The target is a DAK2 domain-containing protein from Chloroflexota, possibly a single domain of it: MAIDTARVEVLRKKPIDGLVFKRLVDAGVTWLRTNKDIVNALNVFPVPDGDTGTNMTLTLQAAWNEIKDLGTHNLGEMAAAVSKGALMGARGNSGVITSQILRGFSRGVHEKSVLDKEALVKAFGEARDTAYKGSSAPWRGRS

The starting binder is a 113-residue nanobody (VHH): EVQLVESGGGVVQPGGSLRLSCVASRITVSLTFMAWYRQTPGNQRDWLATILPLDDTDYADSVKGRFTVSRDNAKNTVYLQMNSLRPEDTALYYCRDMNKDYWGQGTLVTVSS

The predicted pose of the binder on its target:
Amino acid sequence: MAIDTARVEVLRKKPIDGLVFKRLVDAGVTWLRTNKDIVNALNVFPVPDGDTGTNMTLTLQAAWNEIKDLGTHNLGEMAAAVSKGALMGARGNSGVITSQILRGFSRGVHEKSVLDKEALVKAFGEARDTAYKGSSAPWRGRS
Amino acid sequence: EVQLVESGGGVVQPGGSLRLSCVASRITVSLTFMAWYRQTPGNQRDWLATILPLDDTDYADSVKGRFTVSRDNAKNTVYLQMNSLRPEDTALYYCRDMNKDYWGQGTLVTVSS
């Protein structure tokens, strides 16, 4: 009932800075590596590449390799490095899309040291817009 | 199958310039994430630059301001203009289709006096 007022308070007090974001990337790579066969079974709407989970994992691993020795608390700096690493190592259509989501997120948190509500909304919107533009223009009805 | 053919490598003096070409077949470069990498013996391939659909570009810090990636859609060709070349730019240079993960054969650039 009121069991987790302190836990809710802790979650609300923990800002997502560069190092917390780095840990989220690490967790994301780990989750994808563990679950890539499940993700590979999913259809990818724009262009299926058959190896969606594998290519997303490889793309995020490249992002991780870029940041593994980076220790900044600045969210914008960490997100920019993640975005660069993902772009450097993107593989397949799903990897390219992943890299564009991360690139848009980085734009949305540019010059932010921590993630606040306004930055989160902006980063999500930029991630969507960048992924849409970077996946080639959607030609309605094109094969 | 996709084929990527790099050319334009050669020997150049420090401070010089070269333009590398990557002619693509069976893909449309204007709709593809195309990238340049380089590799020295015993090392991984280093990313240099990517050109995205709609001509958005991004560069590694080590080459930003000296290298420019571009494309000619009519020739289905991607270019890497390399200026202010240094001995450490000596490498085998590769063109890559990032969407389908195809690589060219590489073209050798040697920067030496």
């Amino acid at each position: 009932m009121a069991i987790d007022t302190a836990r809710v308070e802790v979650l609300r007090k923990k800002p997502i800075d560069g190092l917390v974001f780095k840990r989220l990337v690490d967790a994301g790579v780990t989750w994808l590596r563990t679950n890539k066969d499940i993700v590979n079974a999913l259809n990818v709407f724009p262009v299926p590449d058959g190896d969606t989970g594998t290519n997303m994992t490889l793309t995020l691993q490249a992002a991780w390799n870029e940041i593994k020795d980076l220790g900044t608390h600045n969210l914008g700096e960490m997100a920019a490095a993640v975005s660069k690493g993902a772009l450097m190592g993107a593989r397949g259509n799903s990897g390219v899309i992943t890299s564009q989501i991360l690139r848009g997120f980085s734009r949305g948190v540019h010059e932010k040291s921590v993630l606040d509500k306004e930055a989160l909304v902006k980063a999500f919107g930029e991630a969507r817009d960048t992924a849409y533009k970077g996946s080639s223009a959607p030609w309605r009805g094109r094969s | 199958e996709v084929q990527l053919v790099e050319s334009g490598g050669g020997v150049v003096q420090p401070g010089g310039s070269l333009r590398l070409s990557c002619v693509a077949s069976r893909i449309t470069v204007s709709l593809t994430f195309m990238a340049w990498y380089r590799q020295t013996p015993g090392n991984q391939r280093d990313w240099l630059a990517t050109i995205l659909p709609l001509d958005d570009t991004d560069y590694a810090d080590s080459v930003k301001g000296r290298f420019t990636v571009s494309r000619d859609n009519a020739k289905n060709t991607v270019y890497l203009q390399m200026n202010s070349l240094r001995p450490e730019d000596t490498a085998l240079y590769y063109c890559r289709d990032m969407n389908k993960d195809y690589w060219g054969q590489g073209t050798l650039v040697t920067v030496s006096s």

The site on the target combines helical residues (K84, L87, M88, N93, V96, Q100, R103, R107, T130, K133, G134) with a loop (A90, R91, G92). It offers hydrophobic patches, exposed backbone and plenty of positive charge. Numbering runs sequentially along each chain, without an antibody scheme. Every structure and outcome here is a computer prediction, with no experimental measurement behind it.

## Mutant 1: T50K + N99H

This pair ranks far worse than the starting design. In CDR2, T50 only grazes target L87, while N99 in CDR3 hydrogen-bonds to target G92 and N93 and rests against V96. The mutant has no reliable pose, so neither edit can be singled out. The start remains the running best.

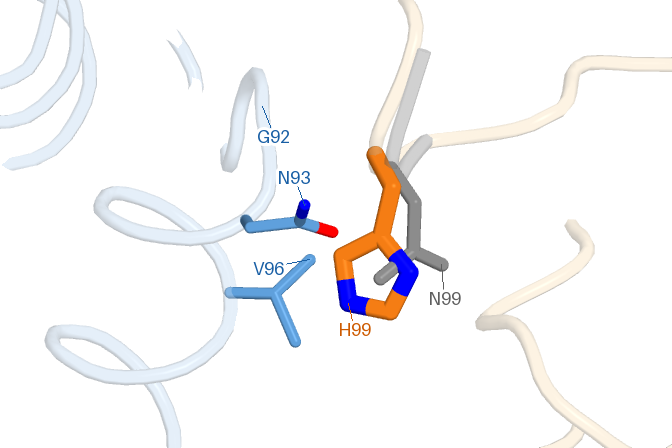
N99H overlaid on the earlier pose near target G92, N93 and V96, with the old side chain gray, the new one orange and target residues blue. Throughout, dashed lines are the polar contacts of just the one model drawn; the text follows the consensus of the predictions, so the two can differ.

## Mutant 2: L54Y + D56E

These CDR2 edits are predicted to improve binding greatly. L54 hardly reaches target K133, whereas Y54 lies against it. E56 keeps the salt bridges to target R103 and R107 and adds K133, and binder D58 picks up R103. A larger ring and a longer acid plausibly reach this basic patch better, though their shares can't be separated. Both edits carry forward.

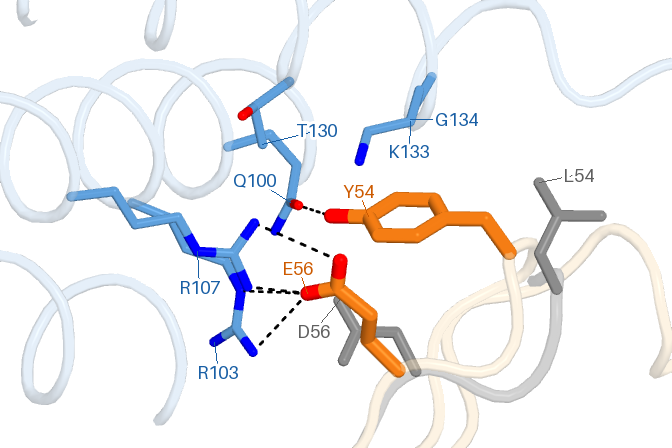
L54Y + D56E with target Q100, R103, R107, T130, K133 and G134.

## Mutant 3: F33A

F33A is expected to hurt badly. The CDR1 phenylalanine sits against target L87, V96, Q100 and G134. Alanine merely brushes N93 and V96, and the nanobody docks differently, suggesting that the ring anchors the pose. The running best keeps F33.

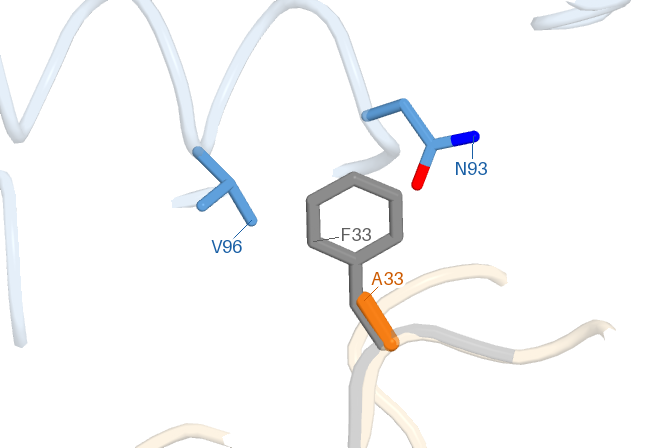
F33A with target N93 and V96, the old binder overlaid on the new pose.

## Mutant 4: F33V

Valine at the same position also ranks far worse and is discarded. No dependable pose emerges. Hydrophobicity alone seems insufficient, probably because a short, branched side chain cannot span the surface the ring covers.

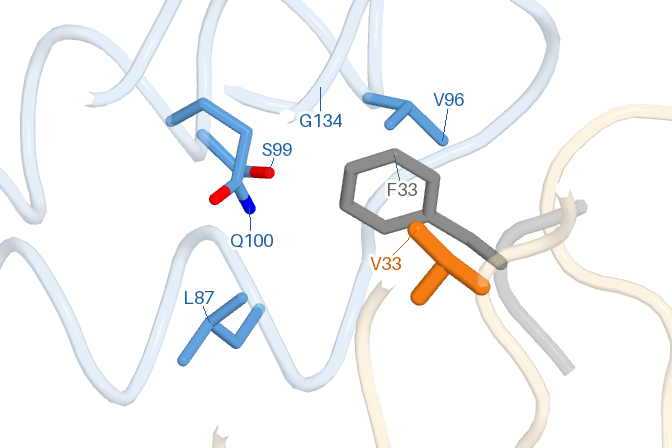
F33V with target L87, V96, S99, Q100 and G134.

## Mutant 5: Y54F

Removing this CDR2 hydroxyl is predicted to be strongly deleterious. F54 still lies against target K133, but binder E56 loses its salt bridge to that lysine. The hydroxyl may help organize this polar corner, although the contacts only partly explain so large a drop. Y54 stays.

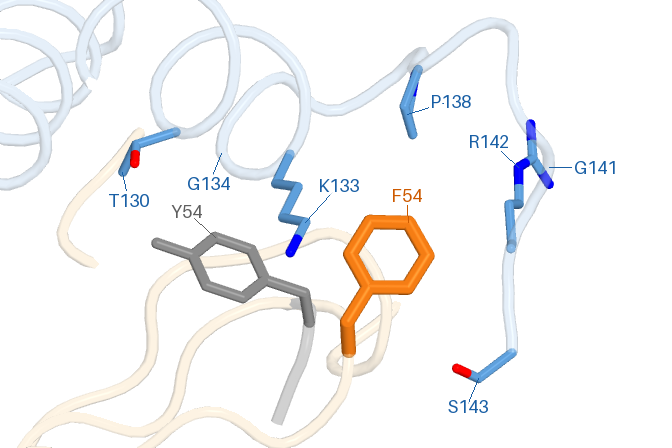
Y54F with target T130, K133, G134, P138, G141, R142 and S143.

## Mutant 6: R96Y

R96Y ranks far below the running best and is dropped. In CDR3, R96 hydrogen-bonds to the backbone of target A90, while tyrosine bonds to and leans on R91 instead. Binder D101 stops packing against R91, and the salt bridges from binder E56 and D58 to target K133 and K84 disappear. The ring may crowd the loop and disturb the wider fit.

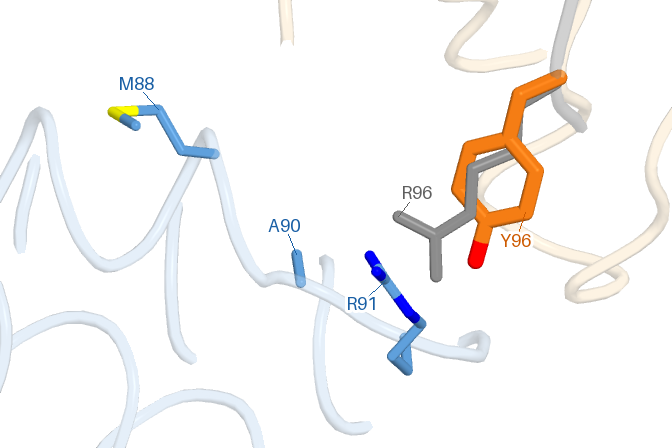
R96Y with target M88, A90 and R91.

## Mutant 7: E56Q

Neutralizing this CDR2 acid is predicted to impair binding severely. The salt bridges to target R103, R107 and K133 give way to simple contact with K133. The pose shifts, pulling binder F33 off target Q100 and G134 and moving binder Y37's hydrogen bond from the M88 backbone to L87. Glutamine is nearly the same size as glutamate, so charge is the likely cause. E56 is retained.

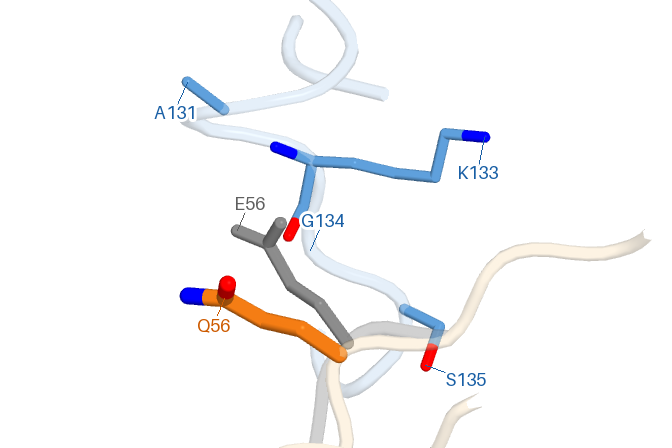
E56Q with target A131, K133, G134 and S135, the old binder overlaid on the new pose.

## Mutant 8: N99H

On its own, N99H ranks far worse than the running best. Histidine still hydrogen-bonds to target N93 and gains contact with V96, but the backbone-to-backbone bond with N93 is gone. The ring may keep CDR3 from lying close enough. This edit could account for mutant 1, though that doesn't clear T50K. N99 stays.

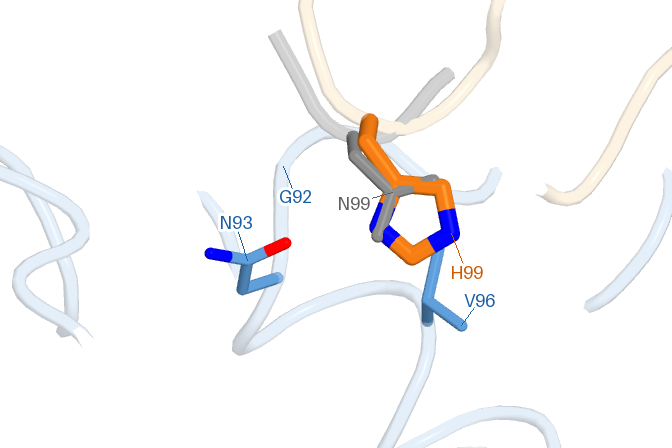
N99H with target G92, N93 and V96.

## Mutant 9: D58E + M98K

Together these edits are expected to hurt substantially. In CDR2, E58 still pairs with target R103 but lacks D58's salt bridge to K84. In CDR3, K98 keeps methionine's contacts with target A90 and G92 and adds hydrogen bonds to the M88 and A90 backbones. Meanwhile, binder R96 loses its bond to A90, T50 leaves target L87, and E56 lets go of K133. The lysine may displace R96, but either edit could be responsible, and neither is kept.

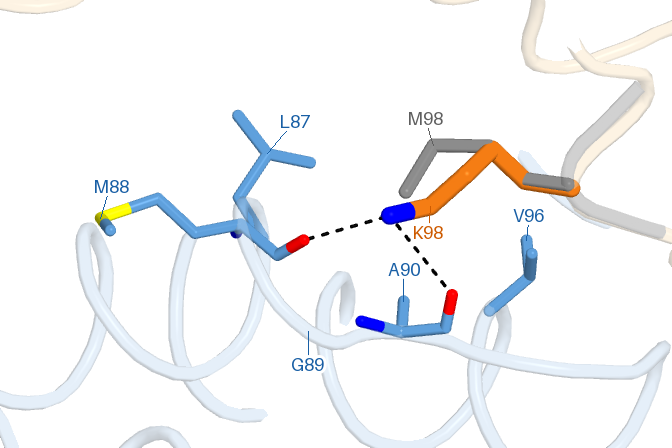
M98K with target L87, M88, G89, A90 and V96.

## Mutant 10: R96G

R96G ranks far worse and is set aside. Glycine has no side chain to reach the backbone of target A90, and the complex has no trustworthy pose. Together with R96Y, this suggests that arginine's long, hydrogen-bonding side chain matters here.

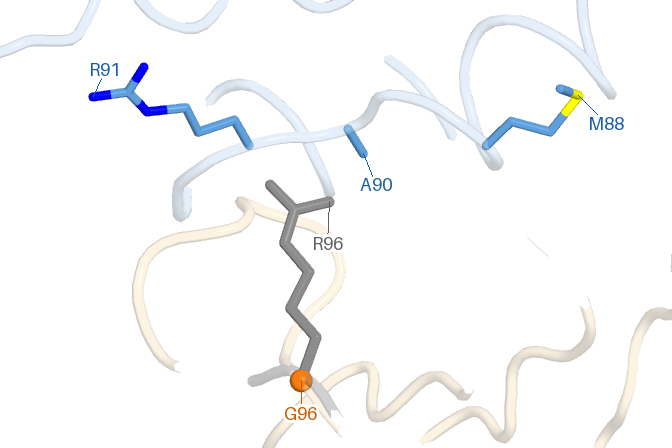
R96G overlaid on the earlier pose near target M88, A90 and R91.

## Mutant 11: L31G

This CDR1 edit is predicted to be beneficial. L31 only skims target A137 and P138, and glycine retains just a faint contact with P138. The contacts don't explain the gain, though shedding an underused side chain or loosening the loop might. G31 joins the running best.

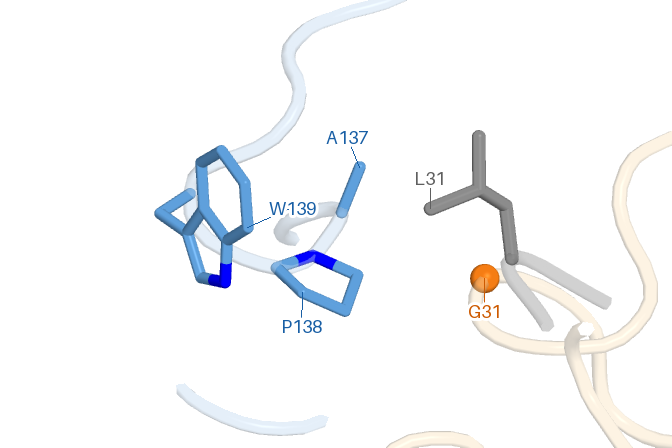
L31G with target A137, P138 and W139.

## Mutant 12: L52M

L52M ranks better and becomes the running best. In CDR2, leucine rests on target R103, while methionine reaches both R103 and L87. Binder D58 also settles against R103. The longer, flexible side chain probably fills the space between the target's leucine and the arginine's aliphatic stem.

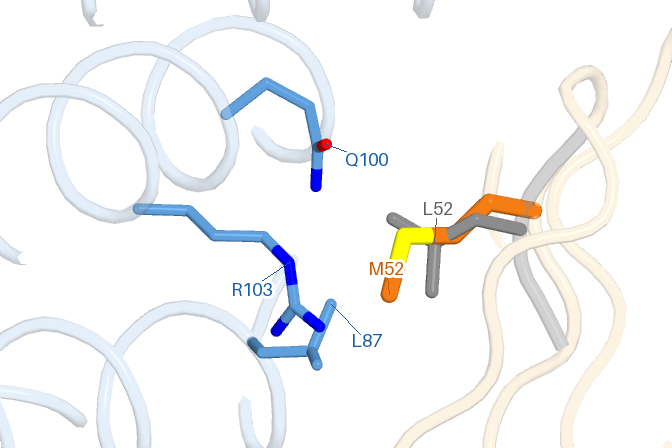
L52M with target L87, Q100 and R103.

## Mutant 13: D101W

Tryptophan at this CDR3 position is predicted to impair binding heavily. It lies against target G89 and R91 but cannot replace the aspartate's salt bridge to R91. The pose moves, and framework W47 loses target K84 and M88. A new salt bridge from binder D46 to K84 apparently doesn't compensate. Lost charge and added bulk may both contribute, and D101 is kept.

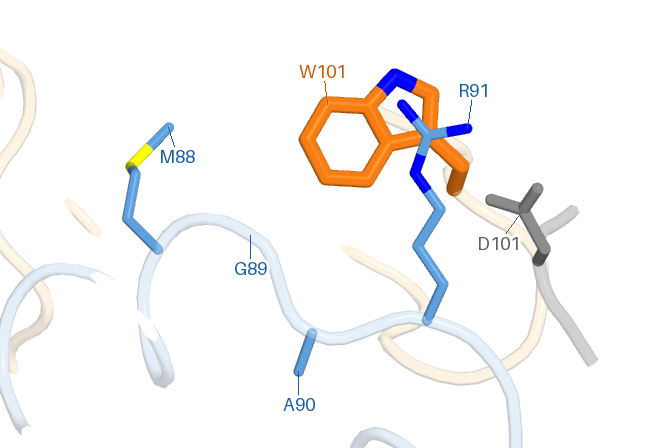
D101W with target M88, G89, A90 and R91.

## Mutant 14: N99F

N99F ranks worse. Phenylalanine nestles against target N93, V96 and I97 but gives up the hydrogen bonds to N93. Binder Y54 also loses contact with target Q100, although framework D61 gains a salt bridge to K84. As with histidine, extra ring contact seems a poor trade for the backbone bond, so asparagine remains.

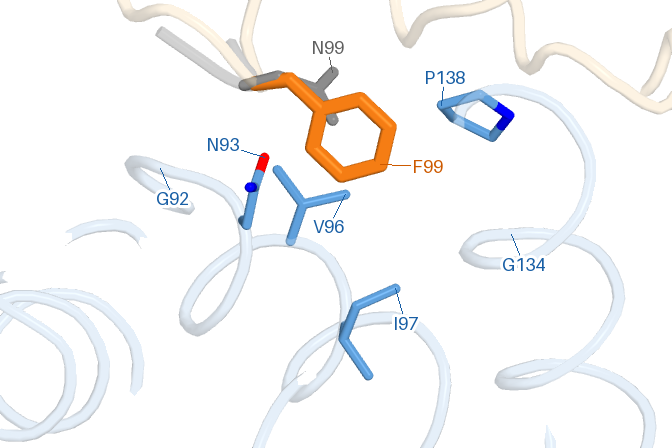
N99F with target G92, N93, V96, I97, G134 and P138.

## Mutant 15: Y59G

This CDR2 edit is predicted to be neutral. Position 59 hydrogen-bonds to target K84 through its backbone, which glycine does too, and binder D61 gains a salt bridge to K84. The ring looks dispensable, but with no advantage to removing it, the running best keeps Y59.

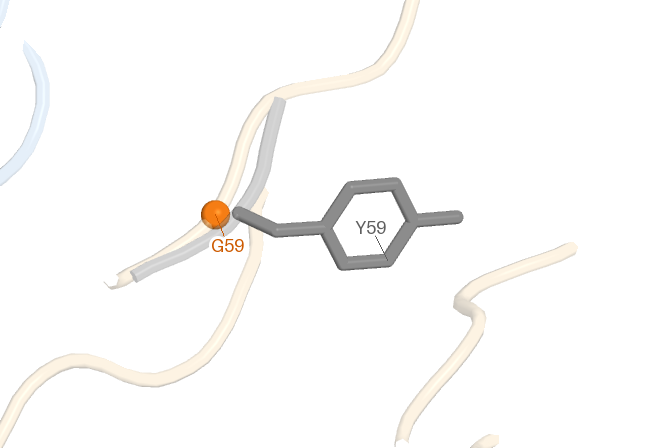
Y59G, with no target residue near enough to draw.

## Mutant 16: T50I

T50I is expected to hurt. The CDR2 threonine now sits against target L87, whereas isoleucine loses that contact and only brushes V96 and Q100. Binder Y54 and D58 also lose packing against target Q100 and R103, respectively. The larger side chain probably fits poorly here, and T50 stays.

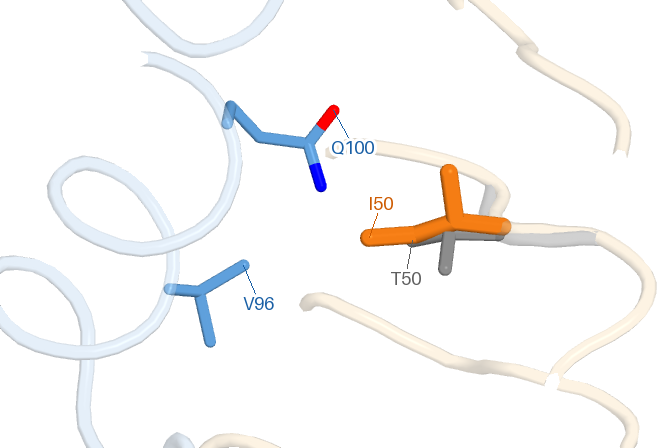
T50I with target V96 and Q100, the old binder overlaid on the new pose.

## The resulting design

The overall best is mutant 12, carrying L31G + L52M + L54Y + D56E: EVQLVESGGGVVQPGGSLRLSCVASRITVSGTFMAWYRQTPGNQRDWLATIMPYDETDYADSVKGRFTVSRDNAKNTVYLQMNSLRPEDTALYYCRDMNKDYWGQGTLVTVSS

It ranks far better than the start, with a confidently predicted interface.

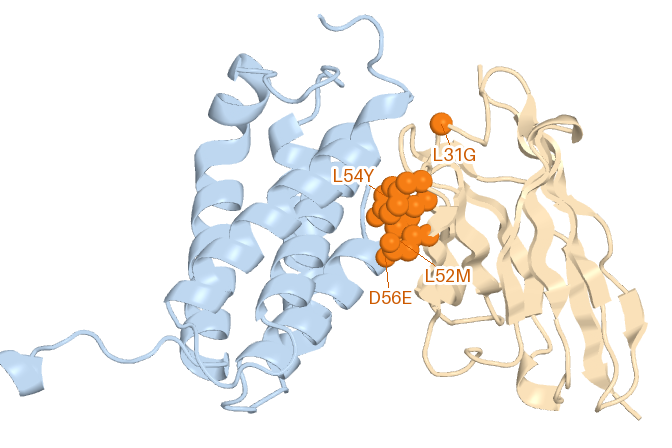
The final complex, with the target pale blue, the binder pale orange and side chains that differ from the start as orange spheres.

Against the target's helices, the predictions favor a large aromatic at binder position 33 over V96, Q100 and G134, with small T50 and flexible M52 against L87. They prefer tyrosine at 54, which in the final model hydrogen-bonds to target Q100 and lies against K133 and G134. The basic surface calls for acids: binder E56 for R103 and R107, D58 for K84 and R103, and D101 for R91.

Along the target's loop, the models favor precise hydrogen bonding, with binder R96 reaching the A90 backbone and the backbones of M98 and N99 pairing with G92 and N93. Framework Y37 and W47 also meet target M88, though neither is varied here. Glycine is preferred to leucine at binder position 31 and tolerated at 59.

The changes to avoid, by these predictions, are shrinking binder F33, removing the Y54 hydroxyl, neutralizing E56, swapping T50 for isoleucine, stripping R96 of its side chain, and putting rings at 96, 99 or 101.